# A nanobody against a helix-turn-helix protein

The starting design is a nanobody (VHH) modelled against a helix-turn-helix domain-containing protein from Streptomycetaceae. Both chains are numbered sequentially, without an antibody numbering scheme.

Target: MTFQPEQLIRSAADLAMSLRDLRKRAGLSQIRLAQRCAMSQTKLSNIETGRVSPNLVDVELILRALEASPDVTALKS

Starting nanobody: QVQLVESGGGLVQPGGSLRLSCAASGIPLIILRSGWYRQAPGKQRELVARSSLGGLTDYADSVKGRFTISRDNDKSTVYLQMNSLKPEDTAVYYCNIYVVDLSTLGTIDSWGQGTQVTVSS

The predicted pose of the binder on its target:
Amino acid sequence: MTFQPEQLIRSAADLAMSLRDLRKRAGLSQIRLAQRCAMSQTKLSNIETGRVSPNLVDVELILRALEASPDVTALKS
Amino acid sequence: QVQLVESGGGLVQPGGSLRLSCAASGIPLIILRSGWYRQAPGKQRELVARSSLGGLTDYADSVKGRFTISRDNDKSTVYLQMNSLKPEDTAVYYCNIYVVDLSTLGTIDSWGQGTQVTVSS
């Protein structure tokens, strides 16, 4: 089976922009999301602008915190 | 590469229901954003429903109240429940997912090959 590529080029800048967009769509400030992730606002800001590359743990913490965003009572740390 | 398997399309009478599925596999991933688009013959592809991690969901006005997007993170699968189907819903439906690849921390925007939905008596 011949499969045409339907996938786009990937970069660290794409992840940073996606994390920022997800946070904004979840209605969270950087301060609130950073608190949920137990990281400084400065580190989160640097991740979202691409100044700092997040490691896997950072990514999982951010995404887990975003996943819980619509129901604050379900958030666990 | 990400593998997408779309299913659940077919022929249905007006007023009927279908549930579309889009299962992602092939790499360790987390879905950041997912959506369903449709294209009828002679028309432009249009957004039907889109959901982001963290909860915001967008629906086309023409499907609000009738269609529901959902997902099962354990199965890496996205669903579109389509109720009260109308002939105007006839189209090829495409799954789109945007994921983070956990092995590289890169992102991938992937499209399904489409599944036909036909609503007629």
């Amino acid at each position: 089976m011949t499969f045409q590529p339907e996938q786009l080029i990937r970069s660290a800048a794409d992840l940073a922009m996606s994390l920022r967009d997800l946070r904004k769509r979840a209605g969270l400030s950087q301060i609130r999301l950073a608190q949920r992730c137990a990281m400084s606002q400065t580190k989160l800001s640097n991740i979202e602008t691409g100044r700092v590359s997040p490691n896997l743990v950072d990514v999982e913490l951010i995404l887990r915190a975003l996943e819980a965003s619509p129901d604050v009572t379900a958030l666990k740390s | 590469q990400v593998q997408l398997v779309e299913s659940g399309g077919g022929l249905v009478q007006p007023g009927g229901s279908l549930r579309l599925s889009c299962a992602a596999s092939g790499i360790p991933l987390i879905i950041l954003r997912s959506g369903w688009y449709r294209q009828a013959p002679g028309k432009q592809r249009e957004l039907v429903a889109r959901s982001s991690l963290g909860g915001l969901t967008d629906y086309a006005d023409s499907v609000k109240g009738r269609f529901t997007i959902s997902r099962d993170n354990d199965k890496s699968t996205v669903y579109l429940q389509m109720n009260s189907l109308k002939p105007e819903d006839t189209a090829v439906y495409y799954c789109n997912i945007y994921v983070v690849d956990l092995s590289t921390l890169g992102t991938i925007d992937s499209w399904g090959q489409g599944t036909q939905v036909t609503v007629s008596s």

The nanobody's CDR1 and CDR2 rest on the target's helices, with Ile30, Leu32 and Leu53 gathered around target Leu63. In CDR3, Leu102 and Leu105 meet target Leu56, while Ile108 and Ser110 lie along a strand near the target's N-terminus. Among the polar contacts, nanobody Asp58 pairs with target Arg25, and framework Asn73 hydrogen-bonds to target Glu67.

All structures and binding outcomes here are computed predictions, with no measured affinities behind them. Each mutant is made from the best design so far, the incumbent, and compared with it. Mutations always refer to the nanobody.

## Ser52Ala

Ser52, in CDR2, only grazes target Leu22 and Arg25. The predicted binding outcome for Ser52Ala, with the incumbent as the point of comparison, is a wash. Alanine brushes the same residues, which suggests that the serine hydroxyl contributes little. Serine stays.

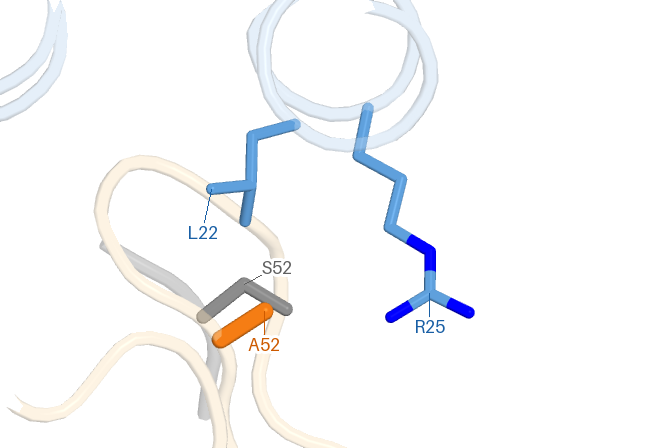
Ser52Ala beside target Leu22 and Arg25, with the old side chain gray, the new one orange and target residues blue. Here and below, any dashes link polar atoms that lie close in one sampled model; some don't hold up in repeat predictions, and the text doesn't count them.

## Ser52Glu/Leu53Phe

This mutant changes Ser52 together with its neighbor Leu53, which packs against target Leu63 and Glu67. Ser52Glu/Leu53Phe is likely detrimental to binding. Glu52 makes only glancing contact with Arg25. Phe53 adds contact with target Leu22, but nanobody Leu32 loses its own, and the Asn73 hydrogen bond to Glu67 disappears. The ring may crowd its neighbors, although the glutamate could also be responsible. Neither mutation is kept.

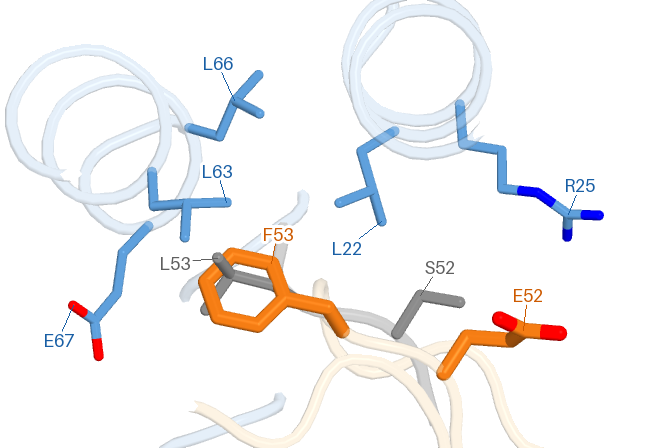
Ser52Glu/Leu53Phe with target Leu22, Arg25, Leu63, Leu66 and Glu67.

## Leu32Met/Asp109Pro

Leu32, in CDR1, sits against target Leu22 and Leu63, while Asp109, in CDR3, skims Glu6, Gln7, Leu8 and Arg10. Leu32Met/Asp109Pro is predicted to impair binding severely. The mutant has no reliable docked structure from which to read contacts. Methionine may fit the hydrophobic patch poorly, or proline may distort the backbone beside the target's strand. Both are discarded.

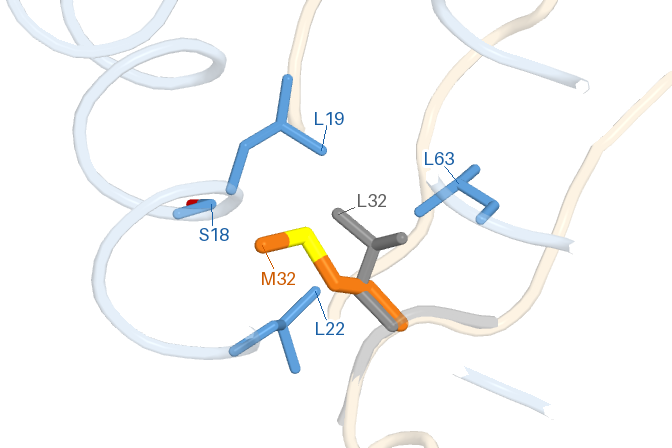
Leu32Met, laid onto the earlier design's pose, with target Ser18, Leu19, Leu22 and Leu63.

## Leu53Ile

Leu53Ile moves the branch point of the side chain that touches target Leu63 and Glu67. The computed result is about even with the incumbent. Isoleucine preserves both contacts and also reaches Leu22, so the site appears to accept either shape of medium-sized aliphatic group. Leucine is retained.

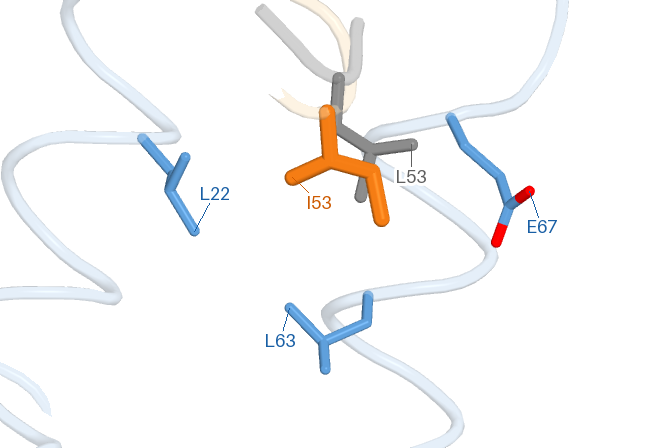
Leu53Ile with target Leu22, Leu63 and Glu67.

## Leu53Glu

Leu53Glu brings a negative charge to the same spot beside target Leu63 and Glu67. It is likely to be highly detrimental to binding, and the model cannot place the mutant with confidence. A carboxylate here would probably shed water against a leucine while facing another carboxylate, both costly arrangements. The incumbent stands.

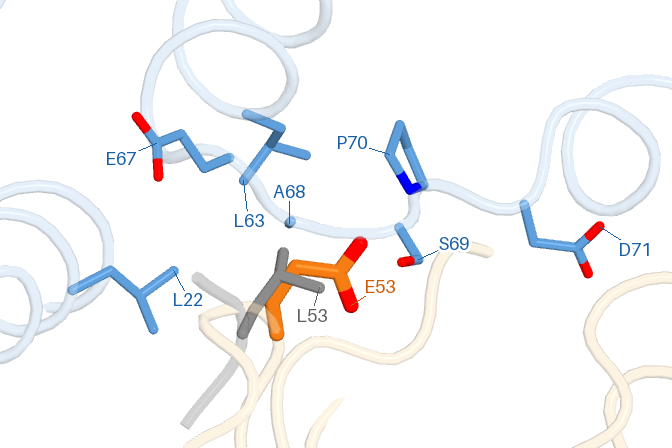
Leu53Glu with nearby target residues, including Leu22, Leu63 and Glu67.

## Arg33Leu/Ile108Lys

Arg33, in CDR1, has no consistent target contact, whereas Ile108 packs against target Gln7 and Arg10. Arg33Leu/Ile108Lys greatly weakens predicted binding, and no dependable pose emerges. Lysine might be repelled by Arg10, or Arg33 might support the nanobody's own structure. The mutant cannot distinguish these explanations and is dropped.

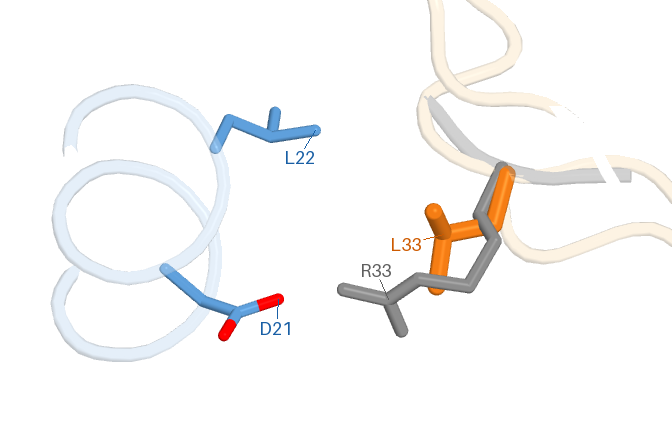
Arg33Leu, laid onto the earlier design's pose, with target Asp21 and Leu22.

## Leu32Phe

Leu32Phe enlarges the side chain lying against target Leu22 and Leu63. The predicted outcome is a heavy loss, with no convincing bound arrangement. Phenylalanine is hydrophobic too, so the likely difficulty is shape: this patch seems to fit leucine closely. Leu32 remains.

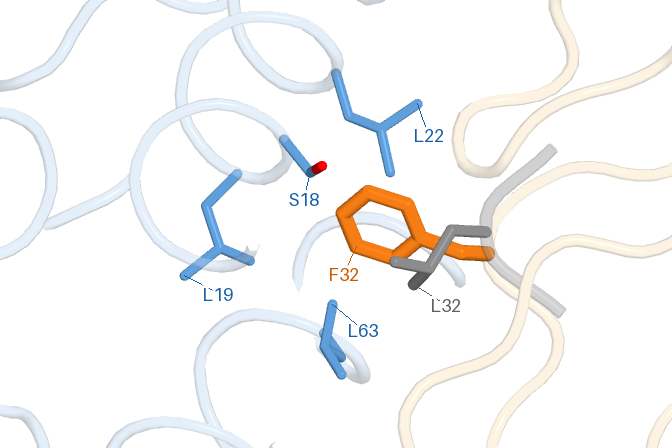
Leu32Phe with target Ser18, Leu19, Leu22 and Leu63.

## Gly54Asp/Tyr98Glu

Gly54, in CDR2, lightly touches target Ala26, Leu66, Glu67 and Ser69. Tyr98, in CDR3, hydrogen-bonds to target Ser18. Gly54Asp/Tyr98Glu is expected to be unfavorable for binding. Asp54 packs on Ala26 and hydrogen-bonds to its backbone, and Glu98 keeps the bond to Ser18, but nanobody Asn73 loses its bond to Glu67. Aspartate may displace CDR2 slightly, though its effect cannot be separated from the glutamate's. Neither is adopted.

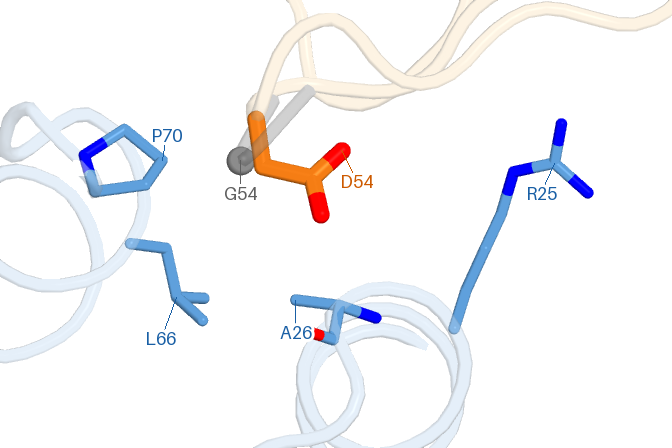
Gly54Asp with target Arg25, Ala26, Leu66 and Pro70.

## Tyr98Asp/Ile108Val

This mutant shortens both Tyr98, the partner of target Ser18, and Ile108, which rests on target Gln7 and Arg10. Tyr98Asp/Ile108Val improves predicted binding. Asp98 only brushes Ser18, and nanobody Arg33 now packs against that serine. Val108 keeps Gln7 and exchanges Arg10 for Ile9. Smaller side chains may let the surfaces settle together, and valine suits an extended backbone, but neither mutation can claim the gain alone. The double mutant becomes the incumbent.

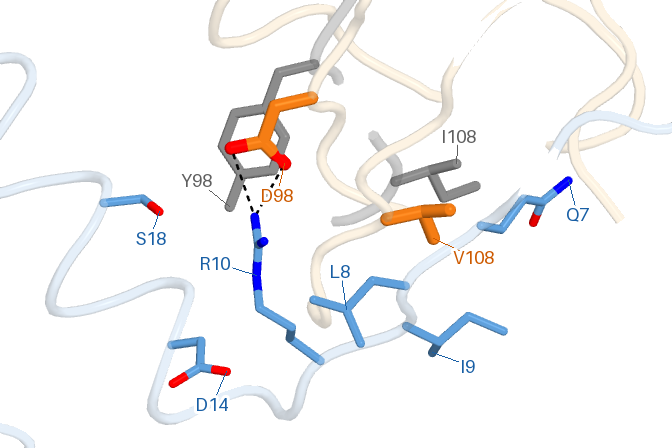
Tyr98Asp/Ile108Val with the target's Gln7 to Arg10 segment, Asp14 and Ser18.

## Ser110Pro

In the new incumbent, Ser110 lies against target Pro5. The modelled outcome for Ser110Pro is a large loss of binding. The nanobody shifts, and Pro110 finds no steady contact. Proline restricts backbone angles and lacks an amide hydrogen, which plausibly disturbs the way this end of CDR3 follows the target's strand. Serine is kept.

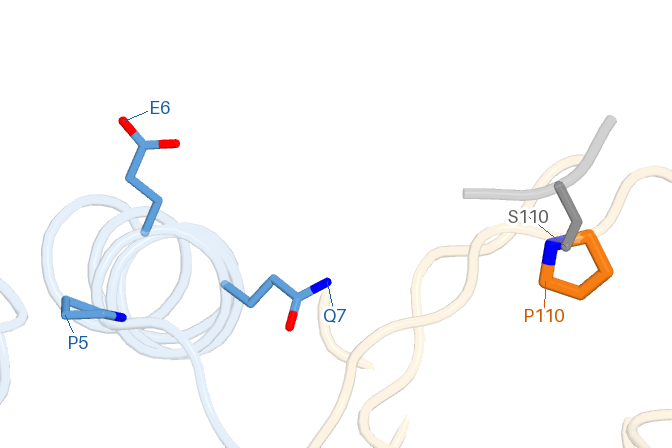
Ser110Pro with target Pro5, Glu6 and Gln7.

## Asp101Asn/Gly106Leu

Both positions lie in CDR3. Asp101 has no stable target contact, and Gly106 just reaches target Arg10, Ser11 and Ala12. Asp101Asn/Gly106Leu is likely beneficial for binding. Asn101 also stays clear of the target, while Leu106 packs against Ile9, Ser11 and Ala12. Covering that partly nonpolar surface is an attractive explanation, although removing the charge at position 101 may also matter. Both mutations are carried forward.

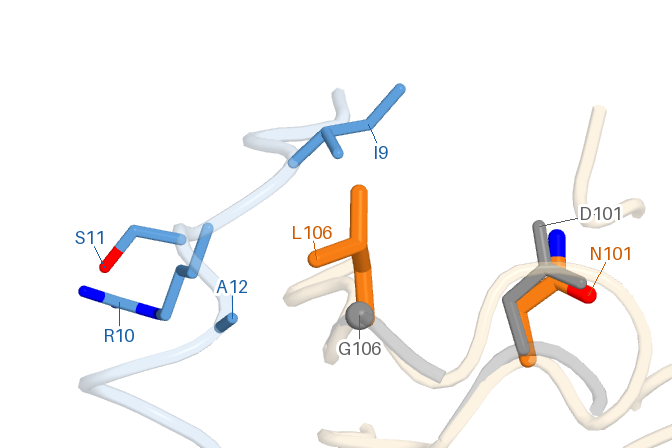
Asp101Asn/Gly106Leu with target Ile9, Arg10, Ser11 and Ala12.

## Leu56Tyr

The nanobody's Leu56, in CDR2, now makes only marginal contact with target Arg25 and Val72. Leu56Tyr strengthens binding in the model. Tyrosine packs against Arg25, probably because an aromatic face is a good partner for arginine's long chain and flat, charged tip. The gain comes even though nanobody Arg50 moves close to the like-charged Arg25. Tyr56 joins the incumbent.

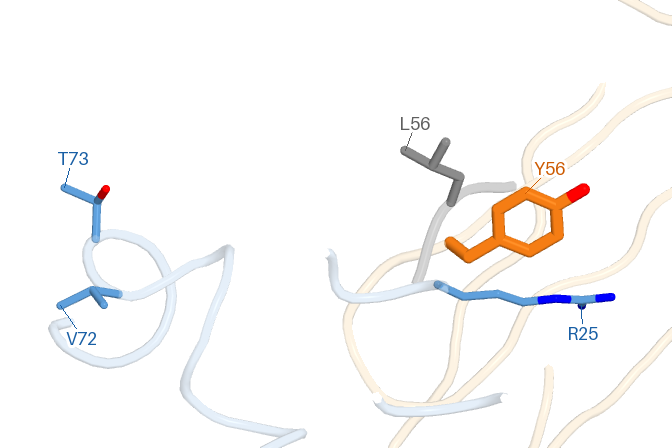
Leu56Tyr with target Arg25, Val72 and Thr73.

## Gly54Ser/Asp109Glu

Gly54 now skirts target Ala26, Leu66 and Pro70. Asp109 has a backbone-to-backbone hydrogen bond with target Leu8 and a salt bridge with Arg10. For Gly54Ser/Asp109Glu, the predicted outcome is essentially a tie. Ser54 packs on Ala26, and Glu109 preserves both polar interactions while adding packing on Arg10, but nanobody Arg33 loses its packing on Ser18. Both substitutions seem tolerable, unless their effects cancel. The incumbent is unchanged.

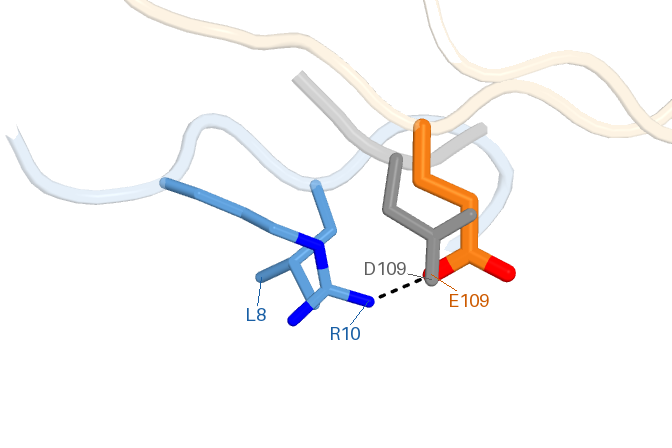
Asp109Glu with target Leu8 and Arg10.

## Tyr56Arg

Tyr56Arg replaces the ring packed against target Arg25 with another long side chain. It is likely detrimental to binding. Arg56 makes little contact with Arg25, so the mutant gives up aromatic packing and presumably adds repulsion where nanobody Arg50 already supplies positive charge. Tyrosine stays.

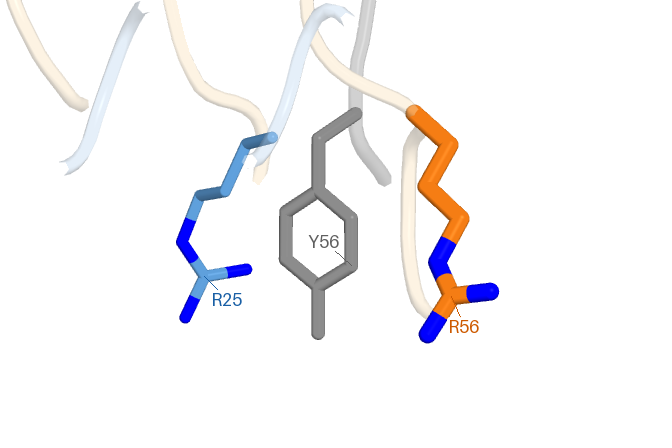
Tyr56Arg with target Arg25.

## Leu102Phe

Leu102, in CDR3, packs against the target's Leu56. Leu102Phe is computed to weaken binding. Phenylalanine keeps that contact and extends to target Val59 and Leu63, so the contacts alone do not explain the loss. The ring may intrude on a surface already served by nanobody Ile30, Leu32 and Leu105. Leucine is retained.

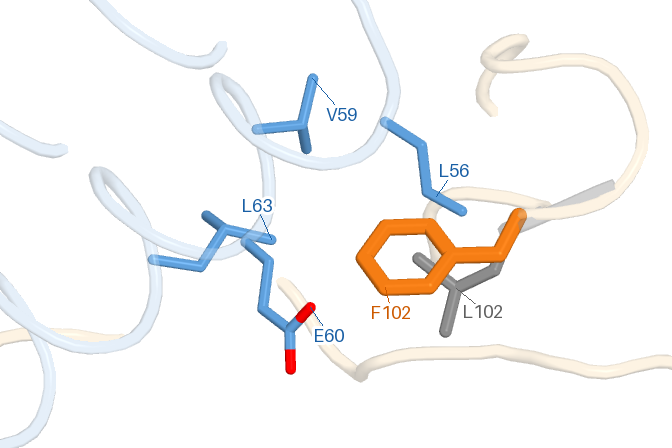
Leu102Phe with target Leu56, Val59, Glu60 and Leu63.

## Gly54Arg

Gly54Arg puts a long, charged side chain where glycine barely meets target Ala26, Leu66 and Pro70. The predicted outcome is a steep loss. Yet Arg54 hydrogen-bonds to the backbones of Ala26 and Ala68 and packs on Ala26 and Pro70, and nanobody Arg50 no longer sits close to Arg25. These apparently helpful changes do not account for the result. Fitting so large a residue may strain the loop, consistent with the apparent tolerance of serine. Glycine remains.

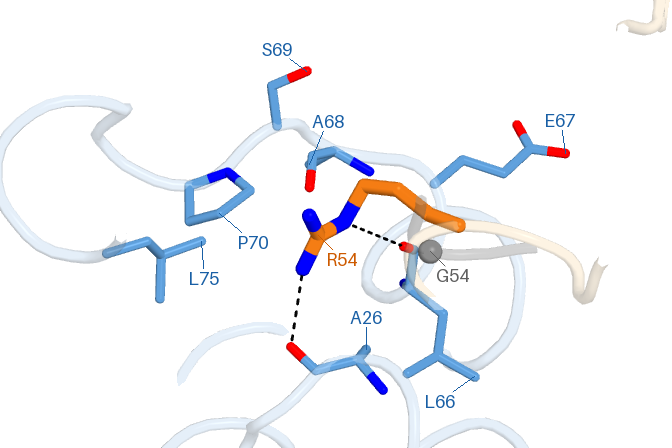
Gly54Arg with nearby target residues, including Ala26, Leu66, Ala68 and Pro70.

## Gly54Ser/Ser110Pro

This mutant changes Gly54, near target Ala26, and Ser110, which in this incumbent grazes target Glu6 and Gln7. Gly54Ser/Ser110Pro is expected to be very damaging to binding, and its docking is uncertain. Proline is the stronger suspect, since it was predicted to be harmful alone, whereas Ser54 appeared in a neutral mutant. Neither is kept.

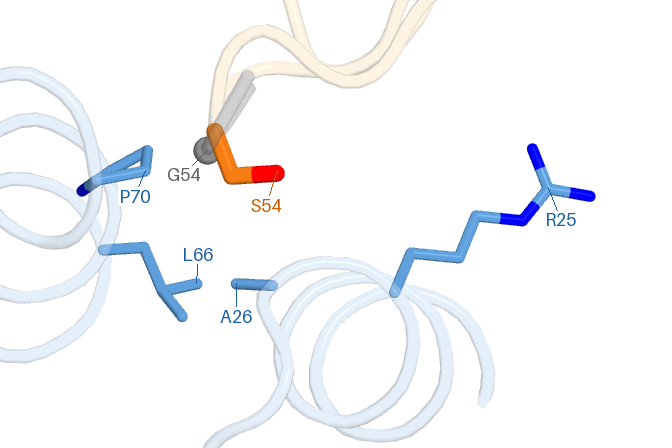
Gly54Ser, laid onto the earlier design's pose, with target Arg25, Ala26, Leu66 and Pro70.

## The resulting design

The best design overall carries Leu56Tyr/Tyr98Asp/Asp101Asn/Gly106Leu/Ile108Val. It is predicted to bind far better than the starting nanobody, with moderate confidence in the modelled interface.

Final nanobody: QVQLVESGGGLVQPGGSLRLSCAASGIPLIILRSGWYRQAPGKQRELVARSSLGGYTDYADSVKGRFTISRDNDKSTVYLQMNSLKPEDTAVYYCNIDVVNLSTLLTVDSWGQGTQVTVSS

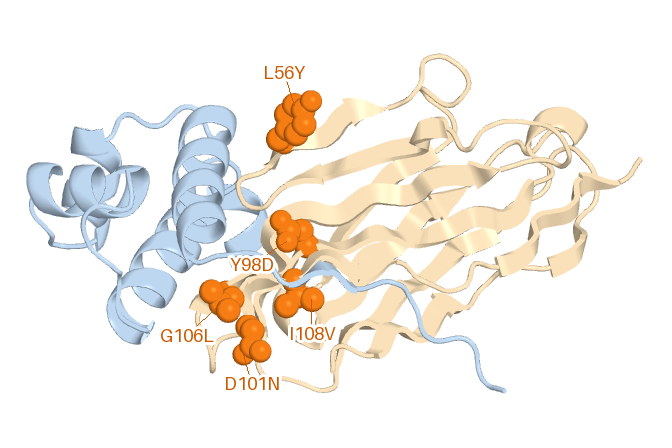
The final complex, with the target pale blue, the nanobody pale orange and side chains that differ from the start as orange spheres.

## What the target wants from a binder

On the target's helices, the predictions favor medium-sized aliphatic side chains. Nanobody Ile30, Leu32 and Leu53 cover the patch around target Leu22 and Leu63, with isoleucine an acceptable alternative at 53, while Leu102 and Leu105 cover target Leu56. At the edges, an aromatic tyrosine at nanobody position 56 suits target Arg25, Asn73 hydrogen-bonds to target Glu67, and Arg33 to target Ser18.

Along the target's strand, the predictions favor a backbone able to pair with it. Nanobody Thr107, Asp109 and Trp111 make main-chain hydrogen bonds to target Arg10, Leu8 and Glu6, respectively. An acidic side chain at 109 complements Arg10, and hydrophobic Leu106 and Val108 cover Ile9, although these two were each introduced with a partner, Asn101 and Asp98.

The predictions argue against phenylalanine at nanobody positions 32 and 102, glutamate at 53, arginine at 56 and proline at 110, and they favor keeping position 54 small. Added contacts are no guarantee of better predicted binding: a side chain must also suit the space and charge around it.